# Changing a nanobody against an ArnR1-like protein

The target is an ArnR1-like winged helix-turn-helix domain-containing protein from Eubacteriales.

Target sequence: MSPKQEDIFLHLYAKFKPIDKFFAVKILEDLIIKGELYIEEIYLIFSNRKKAKIRKIIDELYKNHLIQETDKNNKKIYKITNSGEQLIMESYKNHPFF

Starting nanobody, numbered sequentially along the chain: DVQLVESGGGLVQPGGSLRLSCAASESNVRLYNVAWYRQGPGEQRELVAVILESGNIFYADSVKGRFTISRDNAKNMVYLLMSNLRPEDTAVYYCNRFLTGPWGQGTQVTVSS

Modelled complex:
Amino acid sequence: MSPKQEDIFLHLYAKFKPIDKFFAVKILEDLIIKGELYIEEIYLIFSNRKKAKIRKIIDELYKNHLIQETDKNNKKIYKITNSGEQLIMESYKNHPFF
Amino acid sequence: DVQLVESGGGLVQPGGSLRLSCAASESNVRLYNVAWYRQGPGEQRELVAVILESGNIFYADSVKGRFTISRDNAKNMVYLLMSNLRPEDTAVYYCNRFLTGPWGQGTQVTVSS
């Protein structure tokens, strides 16, 4: 995420403690691209590193209604919400694309 | 990687309308999350409109109220209907799967008297 995207994201997310916003954005982006992800697939985005931090980010996203959680095949599965889509799209609204 | 193919550009007078089309180069590729971008002369490429798999639609402020993005799943097509065109809308327009994929050749839209 570019420094300008980070500033816009931090502004839109101002009521939340700064967590690793780069991880949060990447999770939301992959949920848009892939539709739904099991927790194990979210961990794979980051090569199974920093799982405790990613768990906390997922919990924060869920608490703020940016993702939703359901049960599928006896496992938790995650989808982006309309609010999560709006957050990501606001961060790109004035960002040039490469 | 599958490129999306843009078409429908042309020369149009200010106040006119034009509909751009976006298709996959291969018929088995579904157009779930698609965005239109544009790049004007000497400018950076900018996001114009997005249609997501959810059906949610987003527009850049500069085109809101004038442009309409839509998807026809039966034809596997995404469209950008541009109305009330202005000279500043002159650009090469690109469609792409949102957040993925390589850029196509684009389609030129020129708005001039």

Every structure and binding outcome described here is computed rather than measured.

1. Changing the binder's tyrosine 59 to tryptophan is predicted to leave affinity about the same. Either ring at this CDR2 position only grazes target Lys93, so the extra bulk seems to add little. A change is kept only if it improves the design, so the starting nanobody remains the current lead.

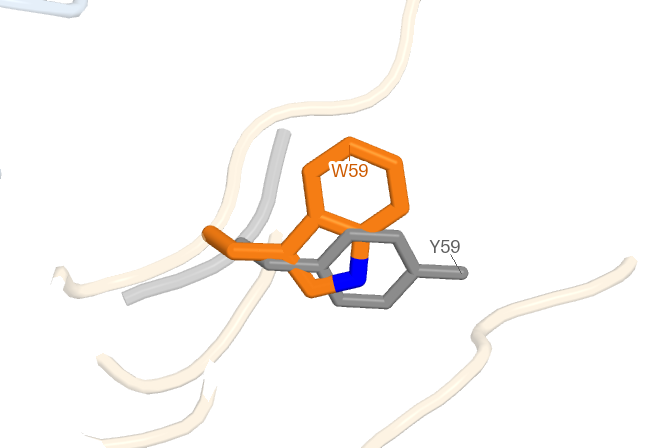
Tyrosine 59 (old side chain, gray) to tryptophan (new, orange), with no target residue (blue in close-ups) near enough to draw. Each close-up shows one of several predicted models, with close polar atoms joined by dashes; the description keeps to bonds found in a majority of the models.

2. Asparagine 56 to glycine, tyrosine 59 to glutamine and threonine 100 to asparagine: this set is predicted to underperform the current lead badly. In the lead, CDR2's Asn56 hydrogen-bonds to target Asn82 and Glu85, and CDR3's Thr100 rests against target Ile33. The variant cannot be placed reliably on the target. Glycine's lack of a bonding side chain may contribute.

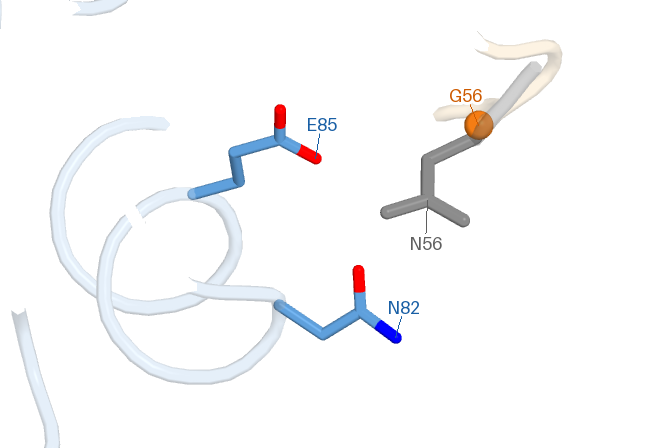
Asparagine 56 to glycine, overlaid on the earlier pose beside target Asn82 and Glu85.

3. With asparagine 33 to aspartate, leucine 52 to methionine and serine 54 to proline, predicted binding deteriorates sharply. CDR1's Asn33 normally hydrogen-bonds to the backbone of target Ile32, while in CDR2 Leu52 touches target Glu85 and Ser54 hydrogen-bonds to it. No dependable complex emerges. Aspartate and proline both remove hydrogen-bond donors, but the effects cannot be separated.

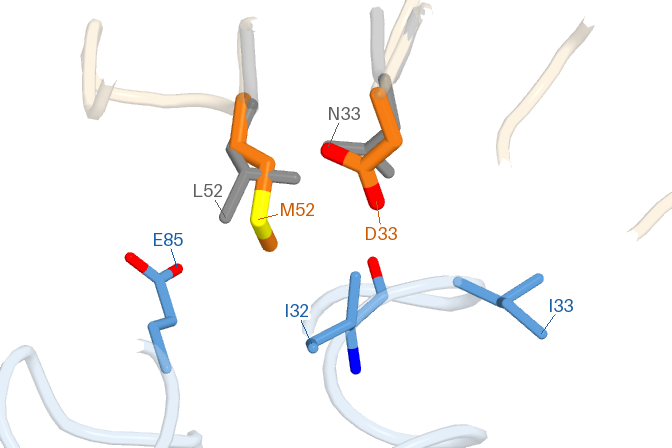
Leucine 52 to methionine and asparagine 33 to aspartate, overlaid on the earlier pose near target Ile32, Ile33 and Glu85.

4. The variant with valine 50 to isoleucine, leucine 52 to proline and leucine 99 to arginine is predicted to perform far worse than the current lead. The lead's Val50, in CDR2, meets target Met89, and its Leu99, in CDR3, lies against target Glu29, Ile33 and Tyr92. The variant's placement is uncertain. Proline may distort CDR2, and arginine may suit the largely nonpolar patch poorly.

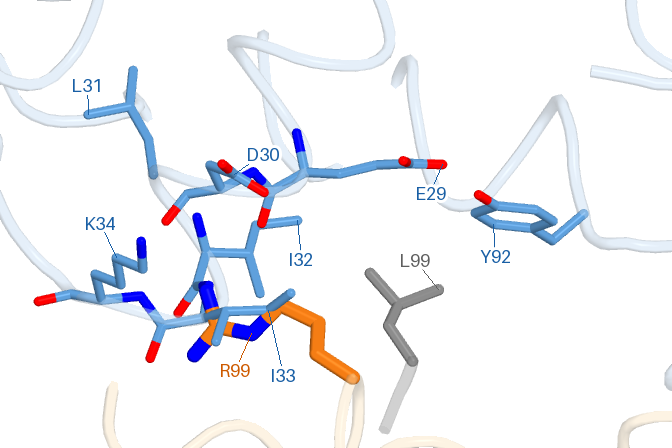
Leucine 99 to arginine, overlaid on the earlier pose near target Glu29, Ile32, Ile33 and Tyr92.

5. Leucine 99 to phenylalanine: a predicted impairment. Leucine fits against target Glu29, Ile33 and Tyr92, whereas phenylalanine yields no trustworthy arrangement. Both are hydrophobic, which suggests that shape matters here too.

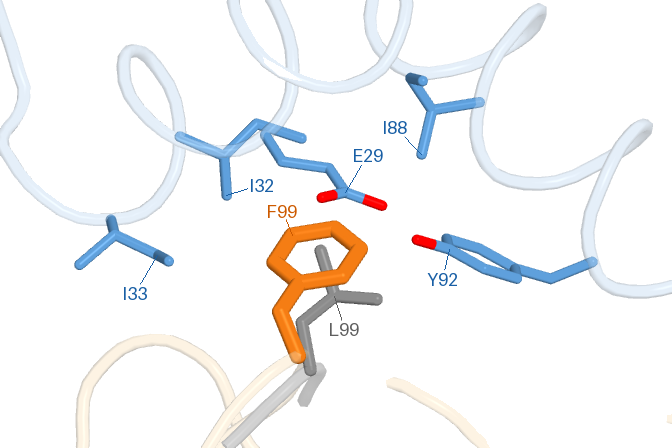
Leucine 99 to phenylalanine, with target Glu29, Ile32, Ile33, Ile88 and Tyr92.

6. The leucine 52 to methionine variant is expected to gain affinity. Leucine touches only target Glu85, while methionine also reaches Ile32 and Met89, plausibly because its longer, flexible chain can settle between these nonpolar groups. Binder Asn56 gains hydrogen bonds to target Gln86 and the Asn82 backbone, and binder Arg45 gains packing against target Phe97, although binder Phe98 loses target Tyr92. This becomes the current lead, showing that a losing set like step 3 can hide a useful change.

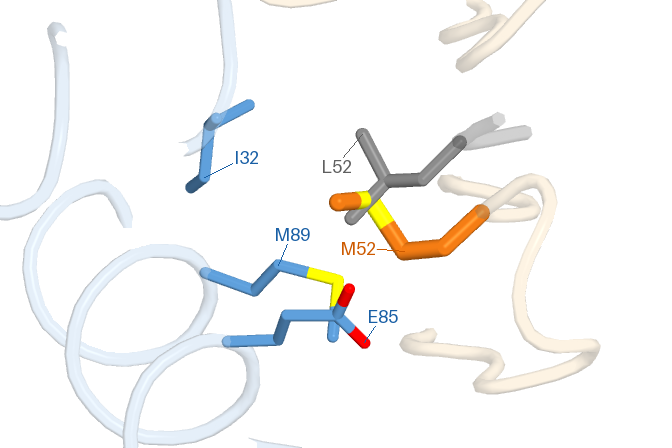
Leucine 52 to methionine, with target Ile32, Glu85 and Met89.

7. Asparagine 56 to leucine underperforms the current lead in the prediction. Leucine lies against target Glu85, Gln86 and Met89 but cannot make asparagine's hydrogen bonds to Asn82, Glu85 and Gln86. The backbone of binder Ile57 also loses its bond to target Gln86. Packing alone apparently does not replace these polar contacts.

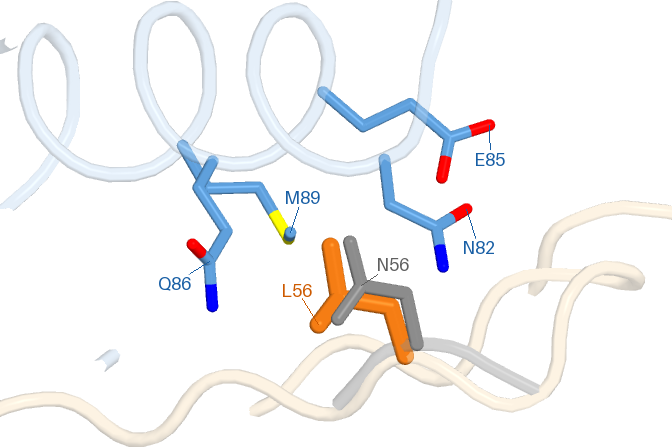
Asparagine 56 to leucine, with target Asn82, Glu85, Gln86 and Met89.

8. For phenylalanine 98 to threonine, modelled binding deteriorates greatly. In the lead, this CDR3 ring nestles against target Ile32, Ile88 and Met89. The variant has no reliable pose, and small, polar threonine probably cannot cover that hydrophobic surface.

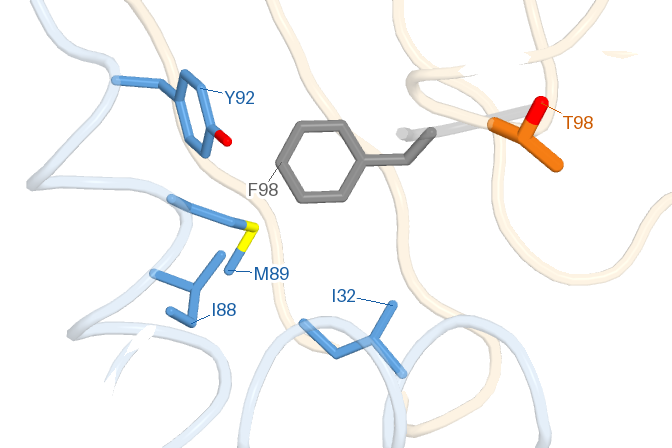
Phenylalanine 98 to threonine, overlaid on the earlier pose near target Ile32, Ile88, Met89 and Tyr92.

9. With valine 50 to isoleucine, serine 54 to threonine and threonine 100 to serine, the binder is predicted to perform much worse than the current lead. Ile50 still touches target Met89 and Thr54 still bonds to target Glu85, but Ser100 loses steady contact with target Ile33. Binder Asn56 also loses its contacts with target Gln86 and the Asn82 backbone. Conservative changes can thus disturb a neighbour, though none is singled out here.

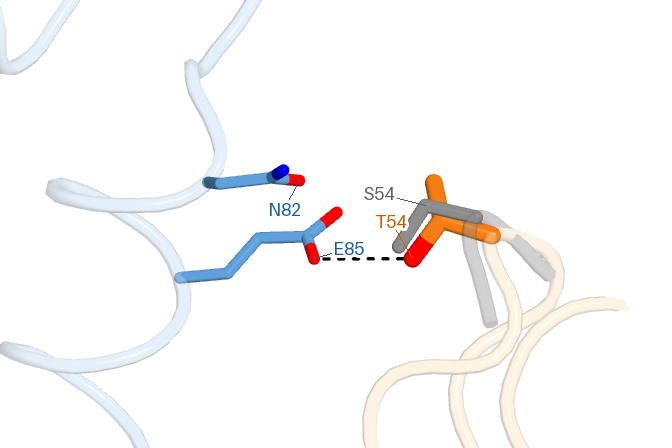
Serine 54 to threonine, with target Asn82 and Glu85.

10. Asparagine 56 to leucine, isoleucine 57 to asparagine and leucine 99 to lysine: a large predicted impairment. No convincing complex forms. Leu56 is already unfavourable alone, and lysine may add to the cost by bringing a charge to where Leu99 meets target Ile32, Ile33 and Tyr92, despite nearby Glu29.

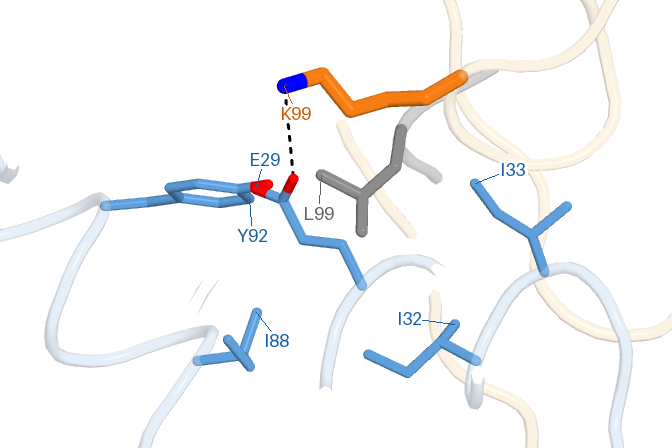
Leucine 99 to lysine, with target Glu29, Ile32, Ile33, Ile88 and Tyr92.

11. The phenylalanine 58 to tyrosine variant is expected to lose much of its affinity. The lead's CDR2 ring sits against target Met89, Glu90 and Lys93, while the variant's position is unresolved. Tyrosine adds only a hydroxyl, which may lack room or a bonding partner.

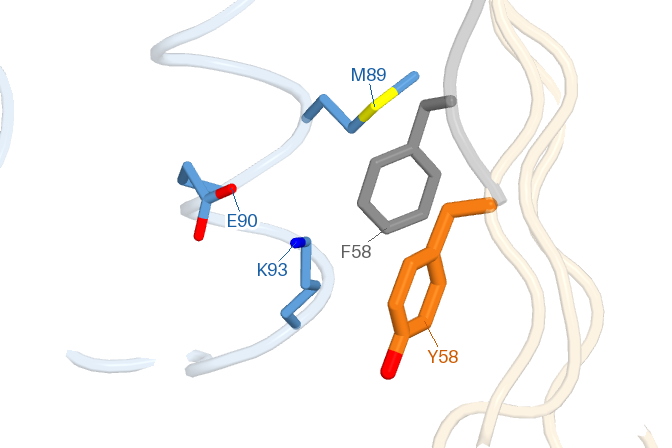
Phenylalanine 58 to tyrosine, with target Met89, Glu90 and Lys93.

12. Serine 54 to threonine, phenylalanine 58 to tyrosine and leucine 99 to asparagine: the prediction puts this set far behind the current lead. Its contacts cannot be read reliably. Tyr58 could suffice to explain the loss, and polar Asn99 is unlikely to replace leucine against target Ile32 and Ile33.

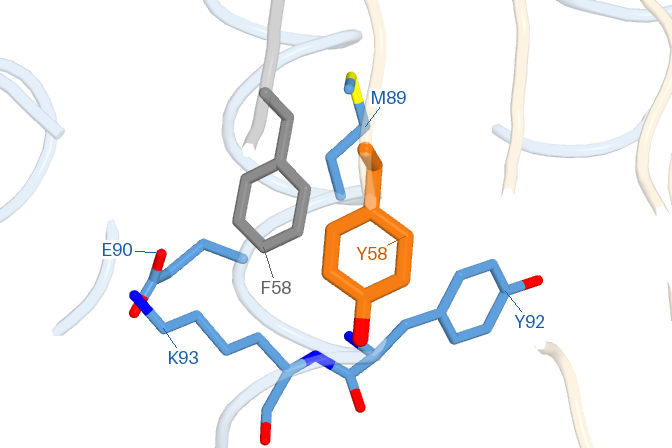
Phenylalanine 58 to tyrosine, with target Met89, Glu90, Tyr92 and Lys93.

13. With valine 50 to isoleucine, serine 54 to glycine and phenylalanine 98 to leucine, computed binding deteriorates steeply. The variant finds no clear pose. Glycine removes the hydroxyl that bonds to target Glu85, and leucine offers less surface to target Ile32, Ile88 and Met89, but any of the changes could be responsible.

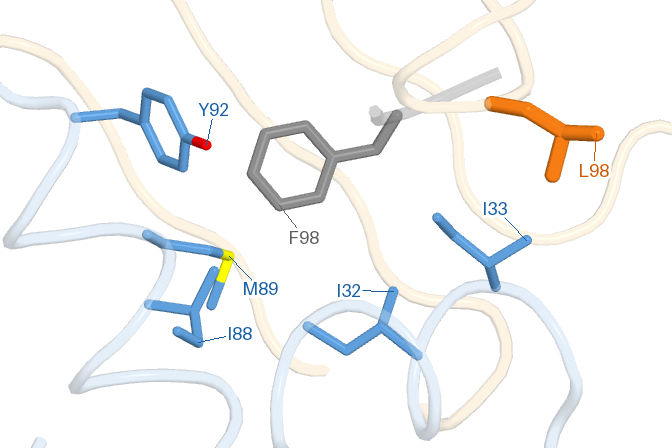
Phenylalanine 98 to leucine, overlaid on the earlier pose near target Ile32, Ile33, Ile88, Met89 and Tyr92.

14. The tyrosine 32 to leucine variant is predicted to perform better than the current lead. Neither side chain at this CDR1 position touches the target consistently, so the contacts do not explain the gain. The lead now carries Leu32 and Met52.

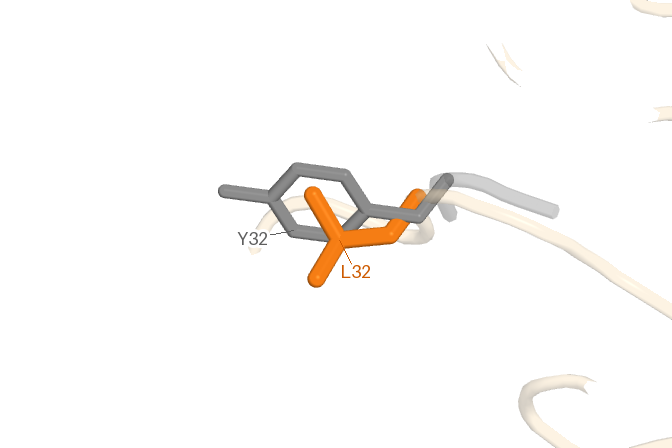
Tyrosine 32 to leucine, with no target residue near enough to draw.

15. Asparagine 56 to glutamate: a severe predicted impairment. Asparagine bonds to target Asn82, Glu85 and Gln86, whereas the variant cannot be positioned with confidence. Glutamate's charged side chain donates no hydrogen bonds and probably repels target Glu85.

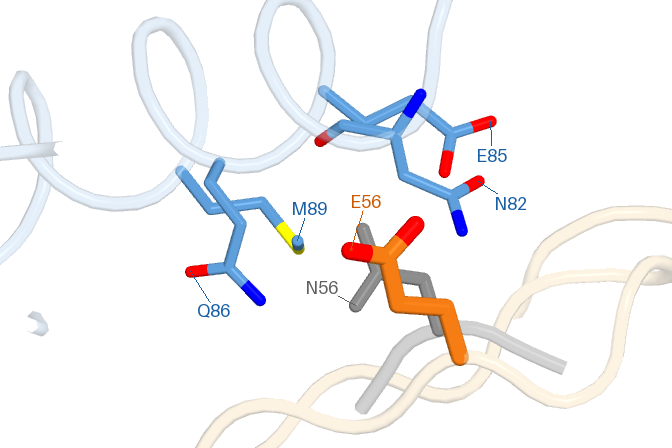
Asparagine 56 to glutamate, overlaid on the earlier pose near target Asn82, Glu85, Gln86 and Met89.

16. The variant with asparagine 33 to serine, isoleucine 57 to threonine and threonine 100 to serine is expected to gain affinity. Ser33 only brushes target Ile32, giving up a hydrogen bond, Thr57 loses the backbone bond to target Gln86, and Ser100 keeps contact with target Ile33. The binder also shifts: its Arg30 forms a salt bridge with target Glu36, and its Leu32 meets target Lys34. In the framework, Gln44 moves from target Pro96 to Phe97, while Tyr37 loses its packing and Arg45 its backbone bond with Phe97. The gain may come from this new seating, and no single change can be credited. All three enter the current lead.

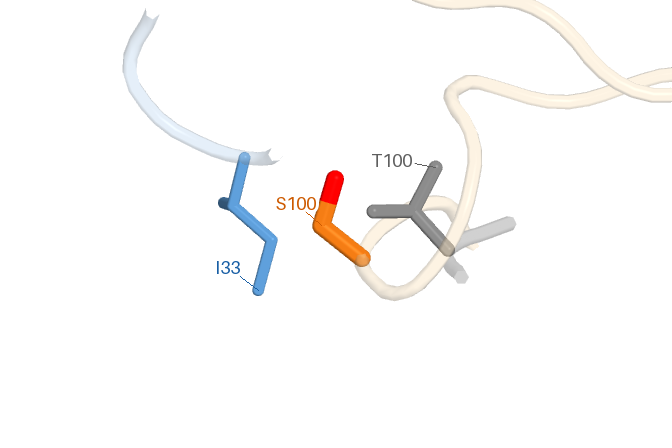
Threonine 100 to serine, with target Ile33.

17. Leucine 99 to tyrosine is predicted to underperform the current lead by a wide margin. Tyrosine hydrogen-bonds to target Glu29 and Tyr92 and touches target Phe98, but abandons leucine's packing against Ile32 and Ile33. Binder Phe98 picks up those isoleucines and binder Ser33 bonds to the Ile32 backbone, while Arg30 loses its salt bridge to target Glu36. The new contacts apparently do not repay those lost.

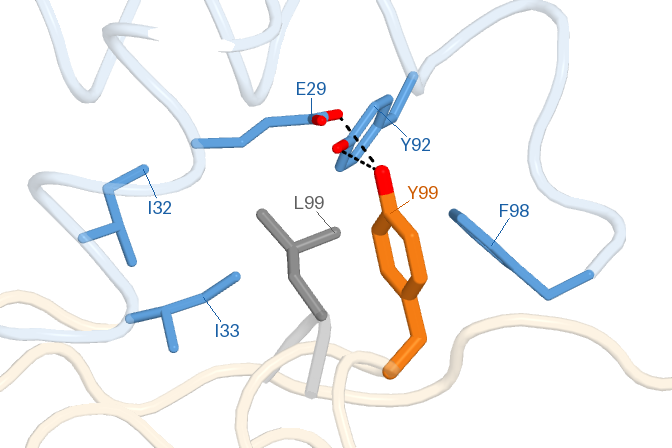
Leucine 99 to tyrosine, with target Glu29, Ile32, Ile33, Tyr92 and Phe98.

18. For serine 54 to asparagine, predicted binding deteriorates drastically. Serine hydrogen-bonds to target Glu85, and the variant gives no credible pose. Asparagine can also donate hydrogen bonds, so its size or geometry may be the obstacle.

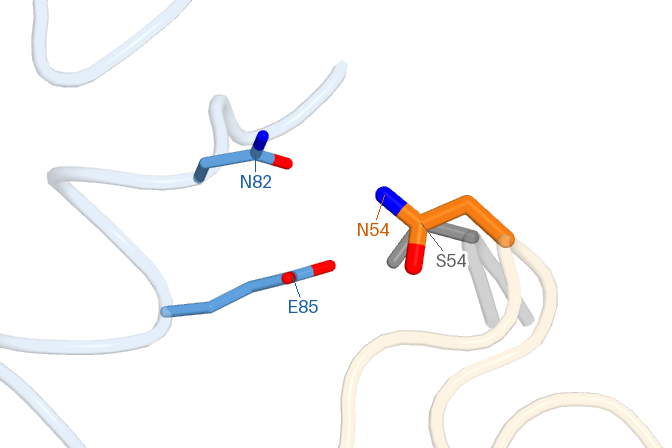
Serine 54 to asparagine, overlaid on the earlier pose beside target Asn82 and Glu85.

The best design is the lead from step 16, carrying Leu32, Ser33, Met52, Thr57 and Ser100. It is predicted to bind far better than the start, and its interface is modelled with confidence.

Final sequence: DVQLVESGGGLVQPGGSLRLSCAASESNVRLLSVAWYRQGPGEQRELVAVIMESGNTFYADSVKGRFTISRDNAKNMVYLLMSNLRPEDTAVYYCNRFLSGPWGQGTQVTVSS

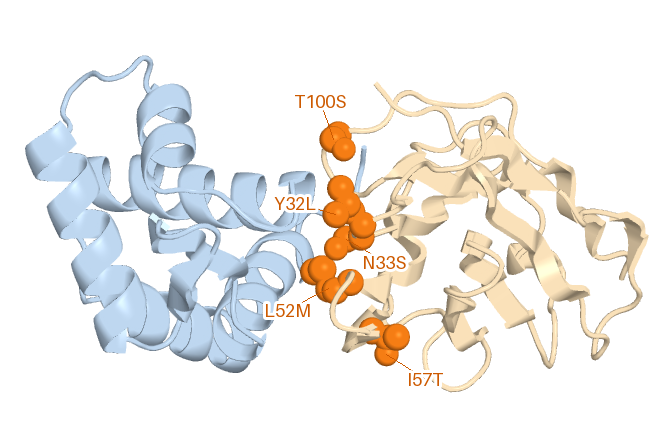
The final complex, with the target pale blue, the binder pale orange and the changed side chains as orange spheres.

For this target, the predictions favor a closely fitted hydrophobic centre. The binder's flexible Met52 reaches target Ile32 and Met89, its plain aromatic rings at 58 and 98 meet Met89, and its aliphatic Leu99 covers target Glu29, Ile32, Ile33 and Tyr92. Beside these, they favor compact, neutral hydrogen-bond donors, Ser54 and Asn56, facing target Glu85. At the edges of the final model, binder Arg30 pairs with target Glu36, binder Leu32 meets target Lys34, and the framework holds the target's tail from Pro96 to Phe98.

The predictions argue against aromatic rings at binder position 99, tyrosine at 58, threonine at 98, asparagine at 54, and leucine or glutamate at 56. Prolines in CDR2, isoleucine at 50 and charged or polar replacements such as arginine, lysine and asparagine at 99 appear only in losing combinations, so the case against them is less certain.